Q: How does a binder grip a site where exposed greasy side chains lie among serines and charged groups? It has to bury the former without leaving the latter short of water or partners.

A: That is the problem posed by this surface of helices and loops on a DNA-binding response regulator of the OmpR family from Niveibacterium. All structures and binding effects here are computed estimates, which only experiments could confirm.

Q: The target sequence is: MAKRVLILDPDESIVVSLEFLLHRAGYTVLVADAASSLLDQIVNEAPDVVVLADEQRQGADGFELCRAVCAERPAPPVLMLASRARDADAAKARAVGAADFLAKPFPTRDFLERIARLASEVV

The starting minibinder, of 91 residues, is: MKEDFEKVAKLLEKLRKKFKFPPEDVDPDDLSDEELSSFEKILKEFTKLLRKANKNNFELDEKDDKILDEAMDIYFHLLSPIYRKRRREEQ

Predicted complex (target, then binder):
Amino acid sequence: MAKRVLILDPDESIVVSLEFLLHRAGYTVLVADAASSLLDQIVNEAPDVVVLADEQRQGADGFELCRAVCAERPAPPVLMLASRARDADAAKARAVGAADFLAKPFPTRDFLERIARLASEVV
Amino acid sequence: MKEDFEKVAKLLEKLRKKFKFPPEDVDPDDLSDEELSSFEKILKEFTKLLRKANKNNFELDEKDDKILDEAMDIYFHLLSPIYRKRRREEQ
């Protein structure tokens, strides 16, 4: 079975691009409709990796969403995408339980290597 | 979809003429307003093509696939200088 990646990022250009990239790499890609439905989709779809932007629209907090995802049992690994490359944001991502952190913009190869590593750690 | 792919190839060629590849060394302060607007238009058209490809389960032959890989790398590298330019203007 192909590994499943669930994406929540308010930037449609990023979502469309990541969907294309992951699909070509052989992943099944799931796109979250909204921050409010993320946990339900994780329960219903059982993704192997969650890609989650730190910036969210309409007052949602990506770090708190990550914390909520990591409180699920079982909890899928979360790769956080950050709009800024700050040490404080990387430390905050780790503190909320993110498995990895990647600042935008990022090389496509680096993104795919991180997804592959996180997907292979799910057994 | 073949005609859409030819549009991507032309957009890629325009980008390669303007930037050394990979374009990680681009300074957003070196871009004129016209150049920035042109790149934003190209990125927007490329995003539209990707949306079509995602919906249609678009598959490329080996040659076309390689060109698209290069375009994807350029696309992601160009987001950084455009984002930094916009953030500086908002401060």
């Amino acid at each position: 079975m192909a590994k499943r990646v669930l994406i929540l990022d308010p930037d449609e250009s990023i979502v469309v691009s990541l969907e294309f990239l992951l699909h070509r790499a052989g992943y099944t890609v799931l796109v979250a409709d909204a921050a409010s439905s993320l946990l339900d989709q994780i329960v219903n779809e059982a993704p192997d990796v969650v890609v989650l932007a730190d910036e969210q629209r309409q007052g949602a907090d990506g770090f708190e969403l990550c914390r909520a995802v990591c409180a699920e049992r079982p909890a899928p690994p979360v790769l956080m995408l950050a709009s800024r490359a700050r040490d404080a944001d990387a430390a905050k991502a780790r503190a909320v339980g993110a498995a990895d952190f990647l600042a935008k913009p990022f090389p496509t190869r680096d993104f795919l290597e991180r997804i592959a590593r996180l997907a292979s750690e799910v057994v | 979809m073949k005609e859409d792919f030819e549009k991507v190839a032309k957009l890629l060629e325009k980008l390669r003429k303007k930037f050394k590849f990979p374009p990680e060394d681009v300074d957003p302060d070196d871009l004129s307003d016209e150049e920035l607007s042109s790149f934003e238009k190209i990125l927007k058209e490329f995003t539209k093509l990707l949306r079509k490809a995602n919906k249609n389960n678009f598959e490329l032959d080996e040659k076309d696939d390689k060109i698209l890989d290069e375009a994807m790398d350029i696309y992601f590298h160009l987001l950084s200088p455009i984002y930094r330019k916009r953030r500086r203007e908002e401060q």

What happens with the binder mutations R51A+M72L+Y75F?

A: R51, in binder helix 2, forms a salt bridge with target E12 and rests against V16. In helix 3, M72 lies on target S17 and F20, while Y75 grazes S13 and S17. Computed binding goes down. The mutant cannot be placed reliably on the target, so the loss of the salt bridge is only a possible cause.

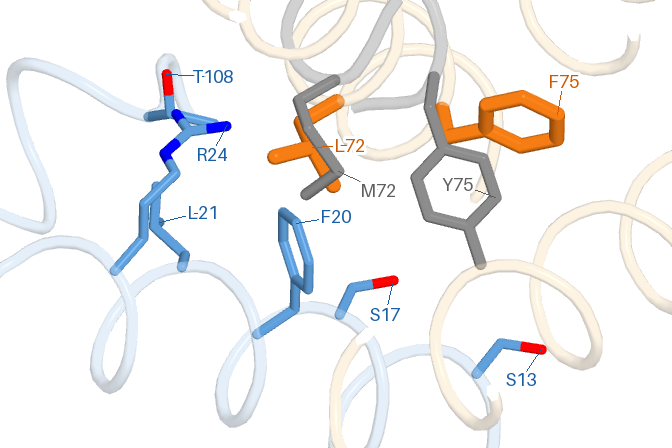
M72L+Y75F near target S13, S17 and F20, with old side chains gray, new ones orange and target residues blue. These views use one predicted model apiece and draw its polar contacts as dashes; some don't hold up in repeat predictions, and the text doesn't count them.

Q: What about Y75F+Y83T, where helix 3's Y83 only brushes target D11?

A: Computed binding is about level, so the starting design stays. F75 sits against target S17, T83 hydrogen-bonds to D11, and binder T47 gains contact with target V16. The new contacts bring no clear net benefit.

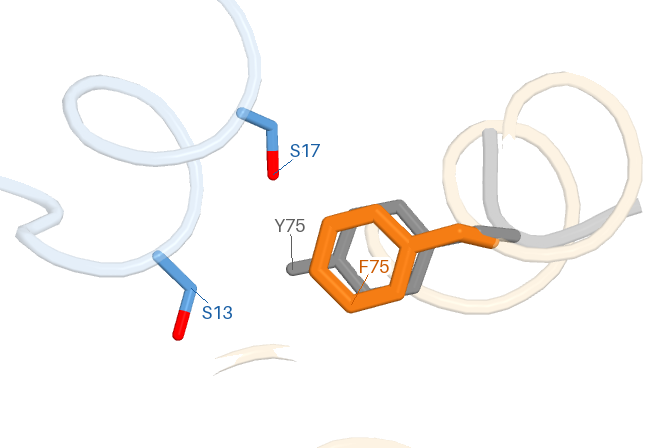
Y75F beside target S13 and S17.

Q: And Y75L+R87Y?

A: Y75 has its light contacts, and R87, late in helix 3, pairs with target E55. This is a predicted loss, with no dependable pose. Tyrosine cannot supply arginine's charge, but the removal of the ring at 75 might matter too.

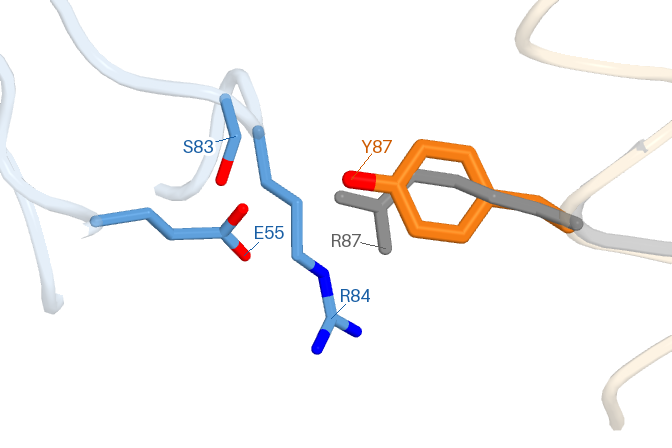
R87Y laid onto the earlier design's pose, near target E55, S83 and R84.

Q: How does M72Y+L79W fare?

A: M72 covers target S17 and F20, and L79, also in helix 3, just reaches I14. The mutant is expected to be a weaker binder. Its placement is uncertain, though two larger side chains on one helix face could crowd the target.

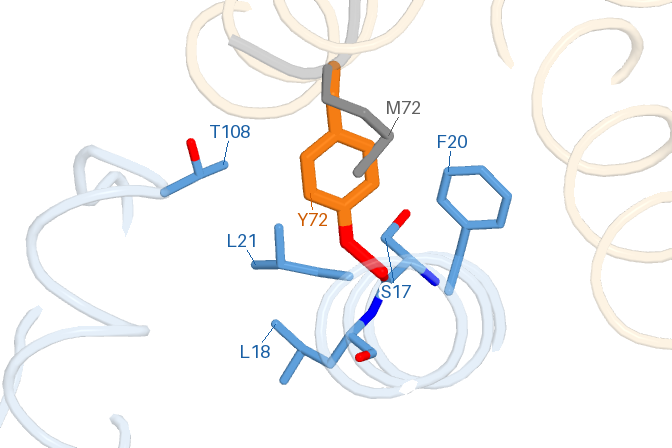
M72Y among target S17, F20, L21 and T108.

Q: What does R51I+N54Q do in helix 2?

A: R51 pairs with target E12, while N54 hydrogen-bonds to the target backbone at V16 and F20 and nestles against E19 and F20. The predicted loss is large, and no reliable pose emerges. Isoleucine removes a charge, and glutamine may be too long to put its amide where asparagine does.

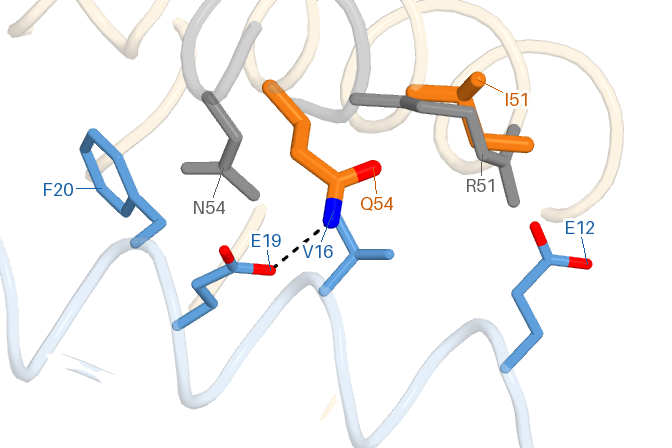
R51I+N54Q with target E12, V16, E19 and F20.

Q: In helix 3, D65 forms a salt bridge with target R24, and S80 touches P105. What follows from D65T+S80N?

A: The pair is computed to be roughly neutral and is not kept. T65 hardly reaches target R24, while N80 lies against K104 and hydrogen-bonds to its backbone. One change may offset the other, or both may matter little.

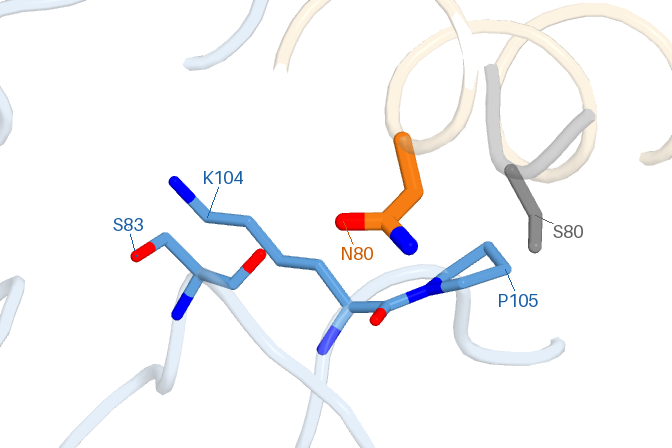
S80N near target S83, K104 and P105.

Q: What about L50H+Y83K?

A: L50, in helix 2, sits against target S17 and F20, and Y83 skims D11. Computed binding goes down sharply. There is no trustworthy pose to inspect, but polar histidine is plausibly a poor replacement for leucine beside the target's phenyl ring.

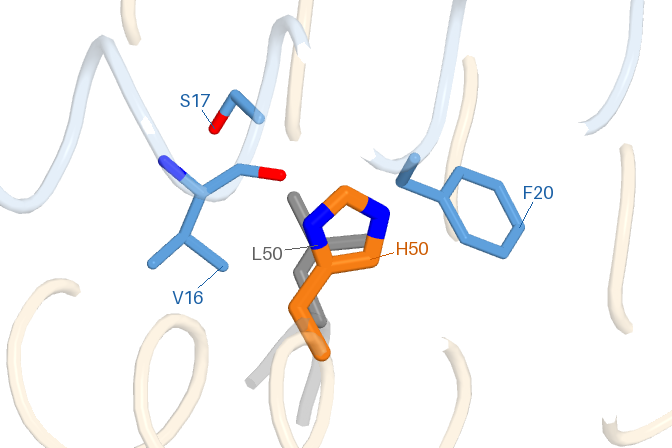
L50H beside target V16, S17 and F20.

Q: And T47V+N54D+D69E?

A: T47 in helix 2 touches target S13, N54 bonds to the target backbone, and D69 in helix 3 pairs with target R24. The mutant is far inferior by the score, and its position is unresolved. Aspartate lacks asparagine's hydrogen-bond donor and would bring negative charge near target E19, which may explain part of the result.

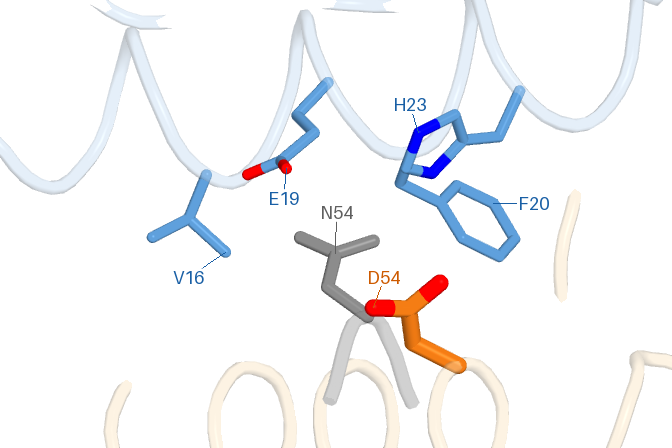
N54D with target V16, E19, F20 and H23.

Q: What if N54H+Y75H replaces both the backbone-bonding asparagine and the tyrosine that grazes target S13 and S17?

A: That is computed to be strongly unfavorable. The new contacts cannot be assigned with confidence. Histidine can form hydrogen bonds, but its ring may not fit where the small amide does.

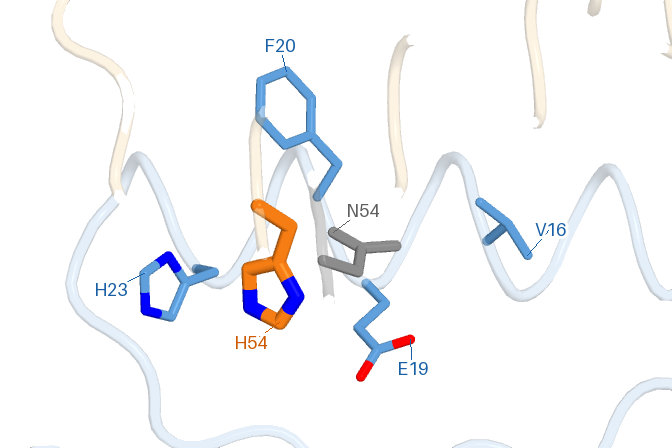
N54H near target V16, E19, F20 and H23.

Q: How about D73R+R87Q?

A: D73, in helix 3, hydrogen-bonds to target T108, and R87 pairs with E55. A weaker binder is expected, and its pose is unsettled. Replacing a short acceptor with a long, positive donor probably disrupts the first contact, and glutamine cannot keep the second as a salt bridge.

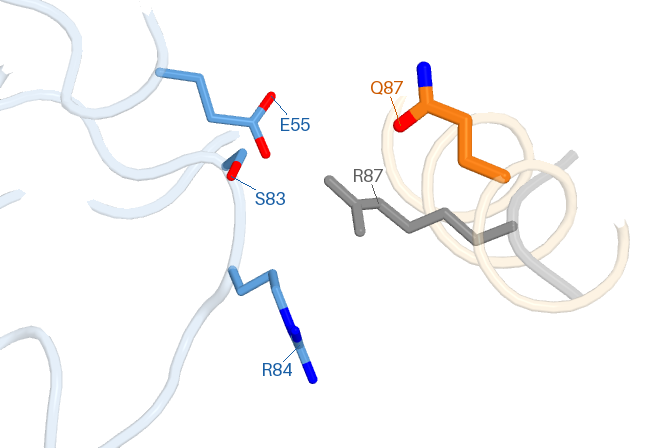
R87Q laid onto the earlier design's pose, beside target E55, S83 and R84.

Q: What comes of N54V+N57T+R87Q?

A: N54 and R87 hold the target backbone and E55 respectively, while loop residue N57 has no lasting contact. The result is a large predicted loss, without a reliable pose. Valine has no hydrogen-bonding side chain and suits helices poorly, so N54V is a suspect, although its effect is not isolated.

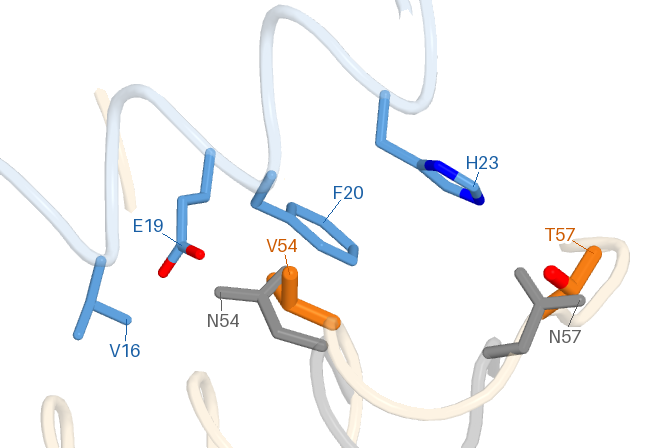
N54V+N57T with target V16, E19, F20 and H23.

Q: Binder L50 and N54 both touch target F20. What does L50V+N54K do?

A: Computed binding goes down, leaving the starting sequence as the best design so far. The arrangement is uncertain, but valine may fall short of target F20, and lysine is unlikely to reproduce the amide's bonding geometry.

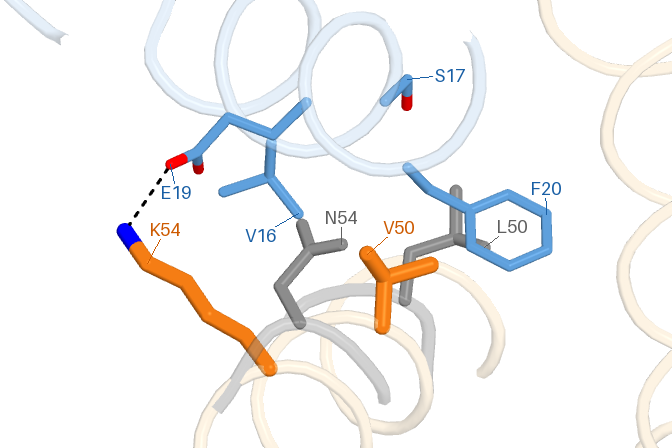
L50V+N54K near target V16, S17, E19 and F20.

Q: And R51K+L68M+E89N?

A: R51 contacts target E12 and V16. In helix 3, L68 leans on target F20, and E89 has no steady partner on the target. This is a predicted gain, and the mutant becomes the best design so far. K51 keeps the salt bridge and lies along target E12 and V16, M68 still meets F20, and N89 stays clear. Keeping the charge at 51 and the greasiness at 68 while adjusting shape may improve the fit, but no single mutation can take the credit.

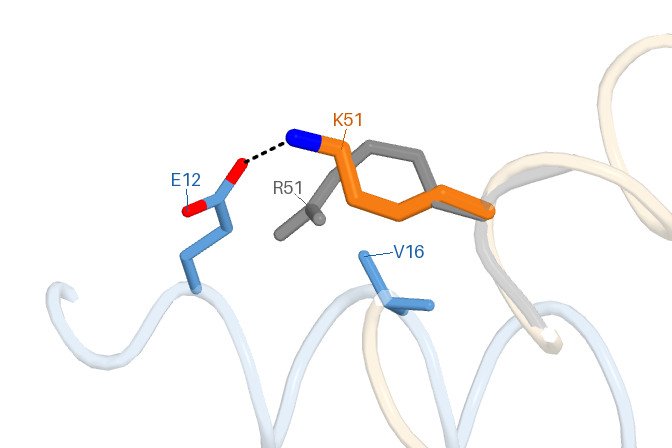
R51K beside target E12 and V16.

Q: On that background, what does E59P+M72F do?

A: Loop residue E59 makes no regular contact, and M72 now lies against target S17 and L21. The mutant is inferior by the score and is dropped. F72 reaches target S17, F20 and L21, while P59 stays off the target. Elsewhere, binder T47 loses target S13, D73 loses the T108 backbone, and F76 loses I14. Either the ring or a proline-stiffened loop could be disturbing the fit.

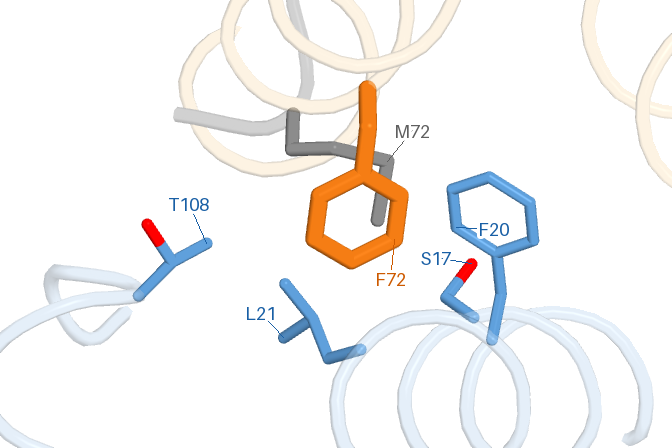
M72F among target S17, F20, L21 and T108.

Q: What about D69V+F76L+R87K?

A: D69 and R87 pair with target R24 and E55. F76, in helix 3, nests among target I14, S17, L18, L21, F106 and T108. The mutant is expected to be a much weaker binder and has no convincing pose. Leucine probably underfills that largely greasy hollow, and valine removes a charge as well.

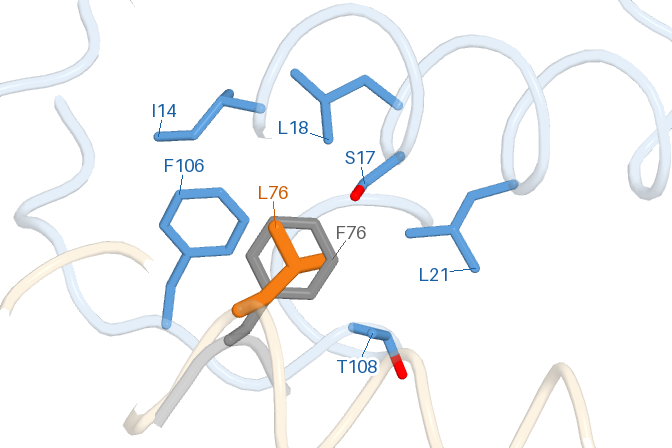
F76L with target I14, L18, L21 and F106.

Q: How does D65P+M72Q+D73Y fare?

A: D65 holds target R24 by a salt bridge and a backbone hydrogen bond, M72 touches S17 and L21, and D73 hydrogen-bonds to T108. Computed binding goes down steeply, and the binder shifts. P65 only grazes target R24 and T108, Q72 meets F106 and bonds to its backbone, and Y73 has no stable contact. Binder L60 and D69 pick up target F20 and T108, but binder T47 and Y75 lose contacts around target S13 and S17. Lost polar anchors and a proline in helix 3 could both contribute.

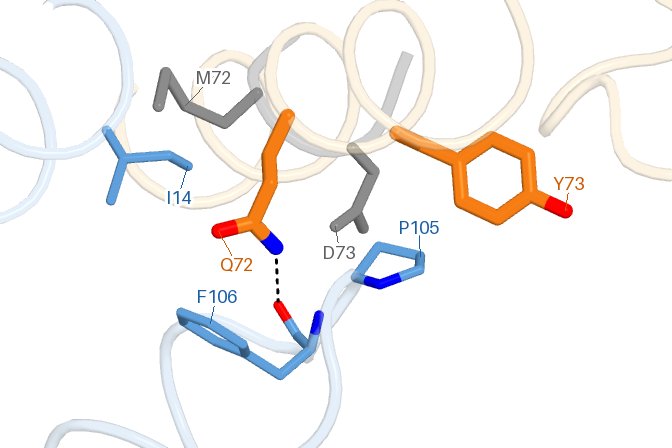
M72Q+D73Y near target I14, P105 and F106, with the old binder laid onto the new pose.

Q: And M72F+P81L?

A: M72 rests on target S17 and L21, while P81, in helix 3, has no consistent contact. The pair is computed to be favorable, and both mutations are carried forward. F72 spans target S17, F20, L21 and T108, and L81 remains off the interface. Binder F5 and L60 gain target F20, and D69 gains a salt bridge with R109. In exchange, binder D73 loses a hydrogen bond to target T108, and Y75 loses its hold on S13 and S17.

Since M72F also appears in a predicted loss alongside E59P, the accompanying mutation seems to matter. Removing proline may let helix 3 seat the ring better, or E59P may be costly in itself.

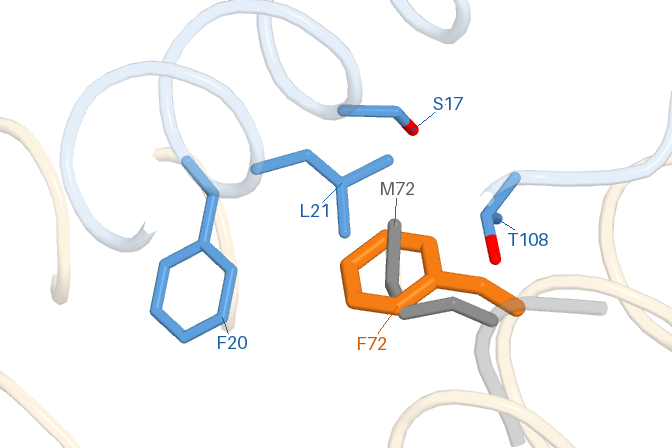
M72F beside target S17, F20, L21 and T108.

Q: Binder loop residue L60 now touches target F20, and S80 touches P105. What does L60S+S80A do?

A: Computed binding hardly moves, and the mutant is not kept. A80 still meets target P105, while S60 just brushes R24. Binder F58 comes onto target F20, perhaps standing in for the leucine, and binder D69 switches from target R109 to R24.

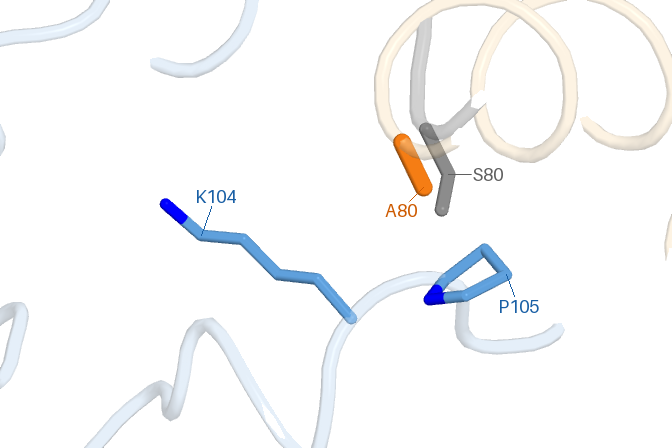
S80A near target K104 and P105.

Q: What about D69E+R87I?

A: In the best design so far, D69 pairs with target R109, and R87 only skims E55. Computed binding goes up, and both mutations are kept. E69 retains the salt bridge, and I87 has no steady contact. Binder L60 and D61 gain backbone hydrogen bonds to target R24, and M68 reaches L21, while binder F72 and F76 come away from target T108. The longer acid may hold target R109 while letting the binder's loop settle toward R24, although R87I could contribute too.

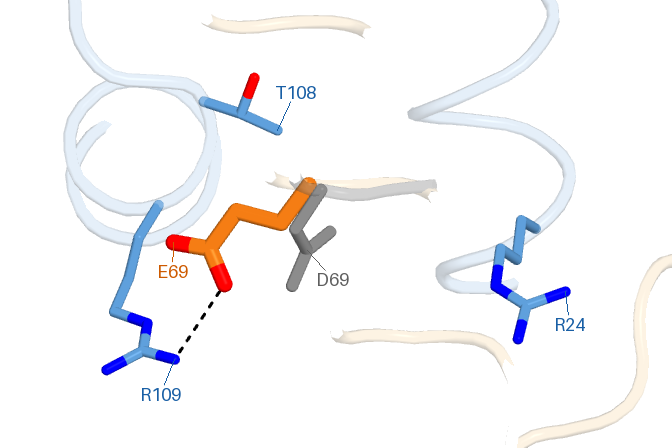
D69E with target R24, T108 and R109.

Q: Which design is best overall?

A: That mutant, which carries R51K+L68M+D69E+M72F+P81L+R87I+E89N. It is expected to be a much stronger binder than the starting design, and its interface is predicted with confidence.

Its sequence is: MKEDFEKVAKLLEKLRKKFKFPPEDVDPDDLSDEELSSFEKILKEFTKLLKKANKNNFELDEKDDKIMEEAFDIYFHLLSLIYRKRIRNEQ

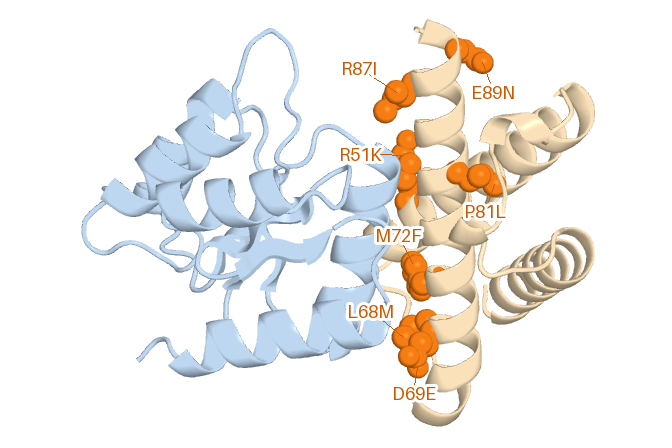
The whole final complex, with the target pale blue, the binder pale orange and side chains that differ from the start as orange spheres.

Q: What does this target want from a binder?

A: The predictions favor a hydrophobic cover over target F20, supplied by binder F5, L50, A53, L60, M68 and F72. Next to it, they favor a large ring at binder position 76, against target I14, S17, L21 and F106.

Around that core they favor matched polar groups. The small amide of binder N54 bonds to target E19 and the V16 backbone. A positive side chain at binder 51 meets target E12, and acids at 65 and 69 meet target R24 and R109. Binder D73 bonds to target T108, T47 and Y75 to target S13, and Y83 to target E55. Binder positions 60, 65, 75, 80 and 83 tolerate some substitutions, and arginine at 87 appears dispensable in the final setting.

The predictions argue against replacing binder N54, since every mutant that does so is a predicted loss. They also caution against a smaller or polar residue at 50, shrinking F76, a bulky replacement for D73, and proline at 59 or 65. All of this is inferred from combined mutations, and both M72F and D69E appear in predicted gains as well as losses, so each substitution is best judged together with those that accompany it.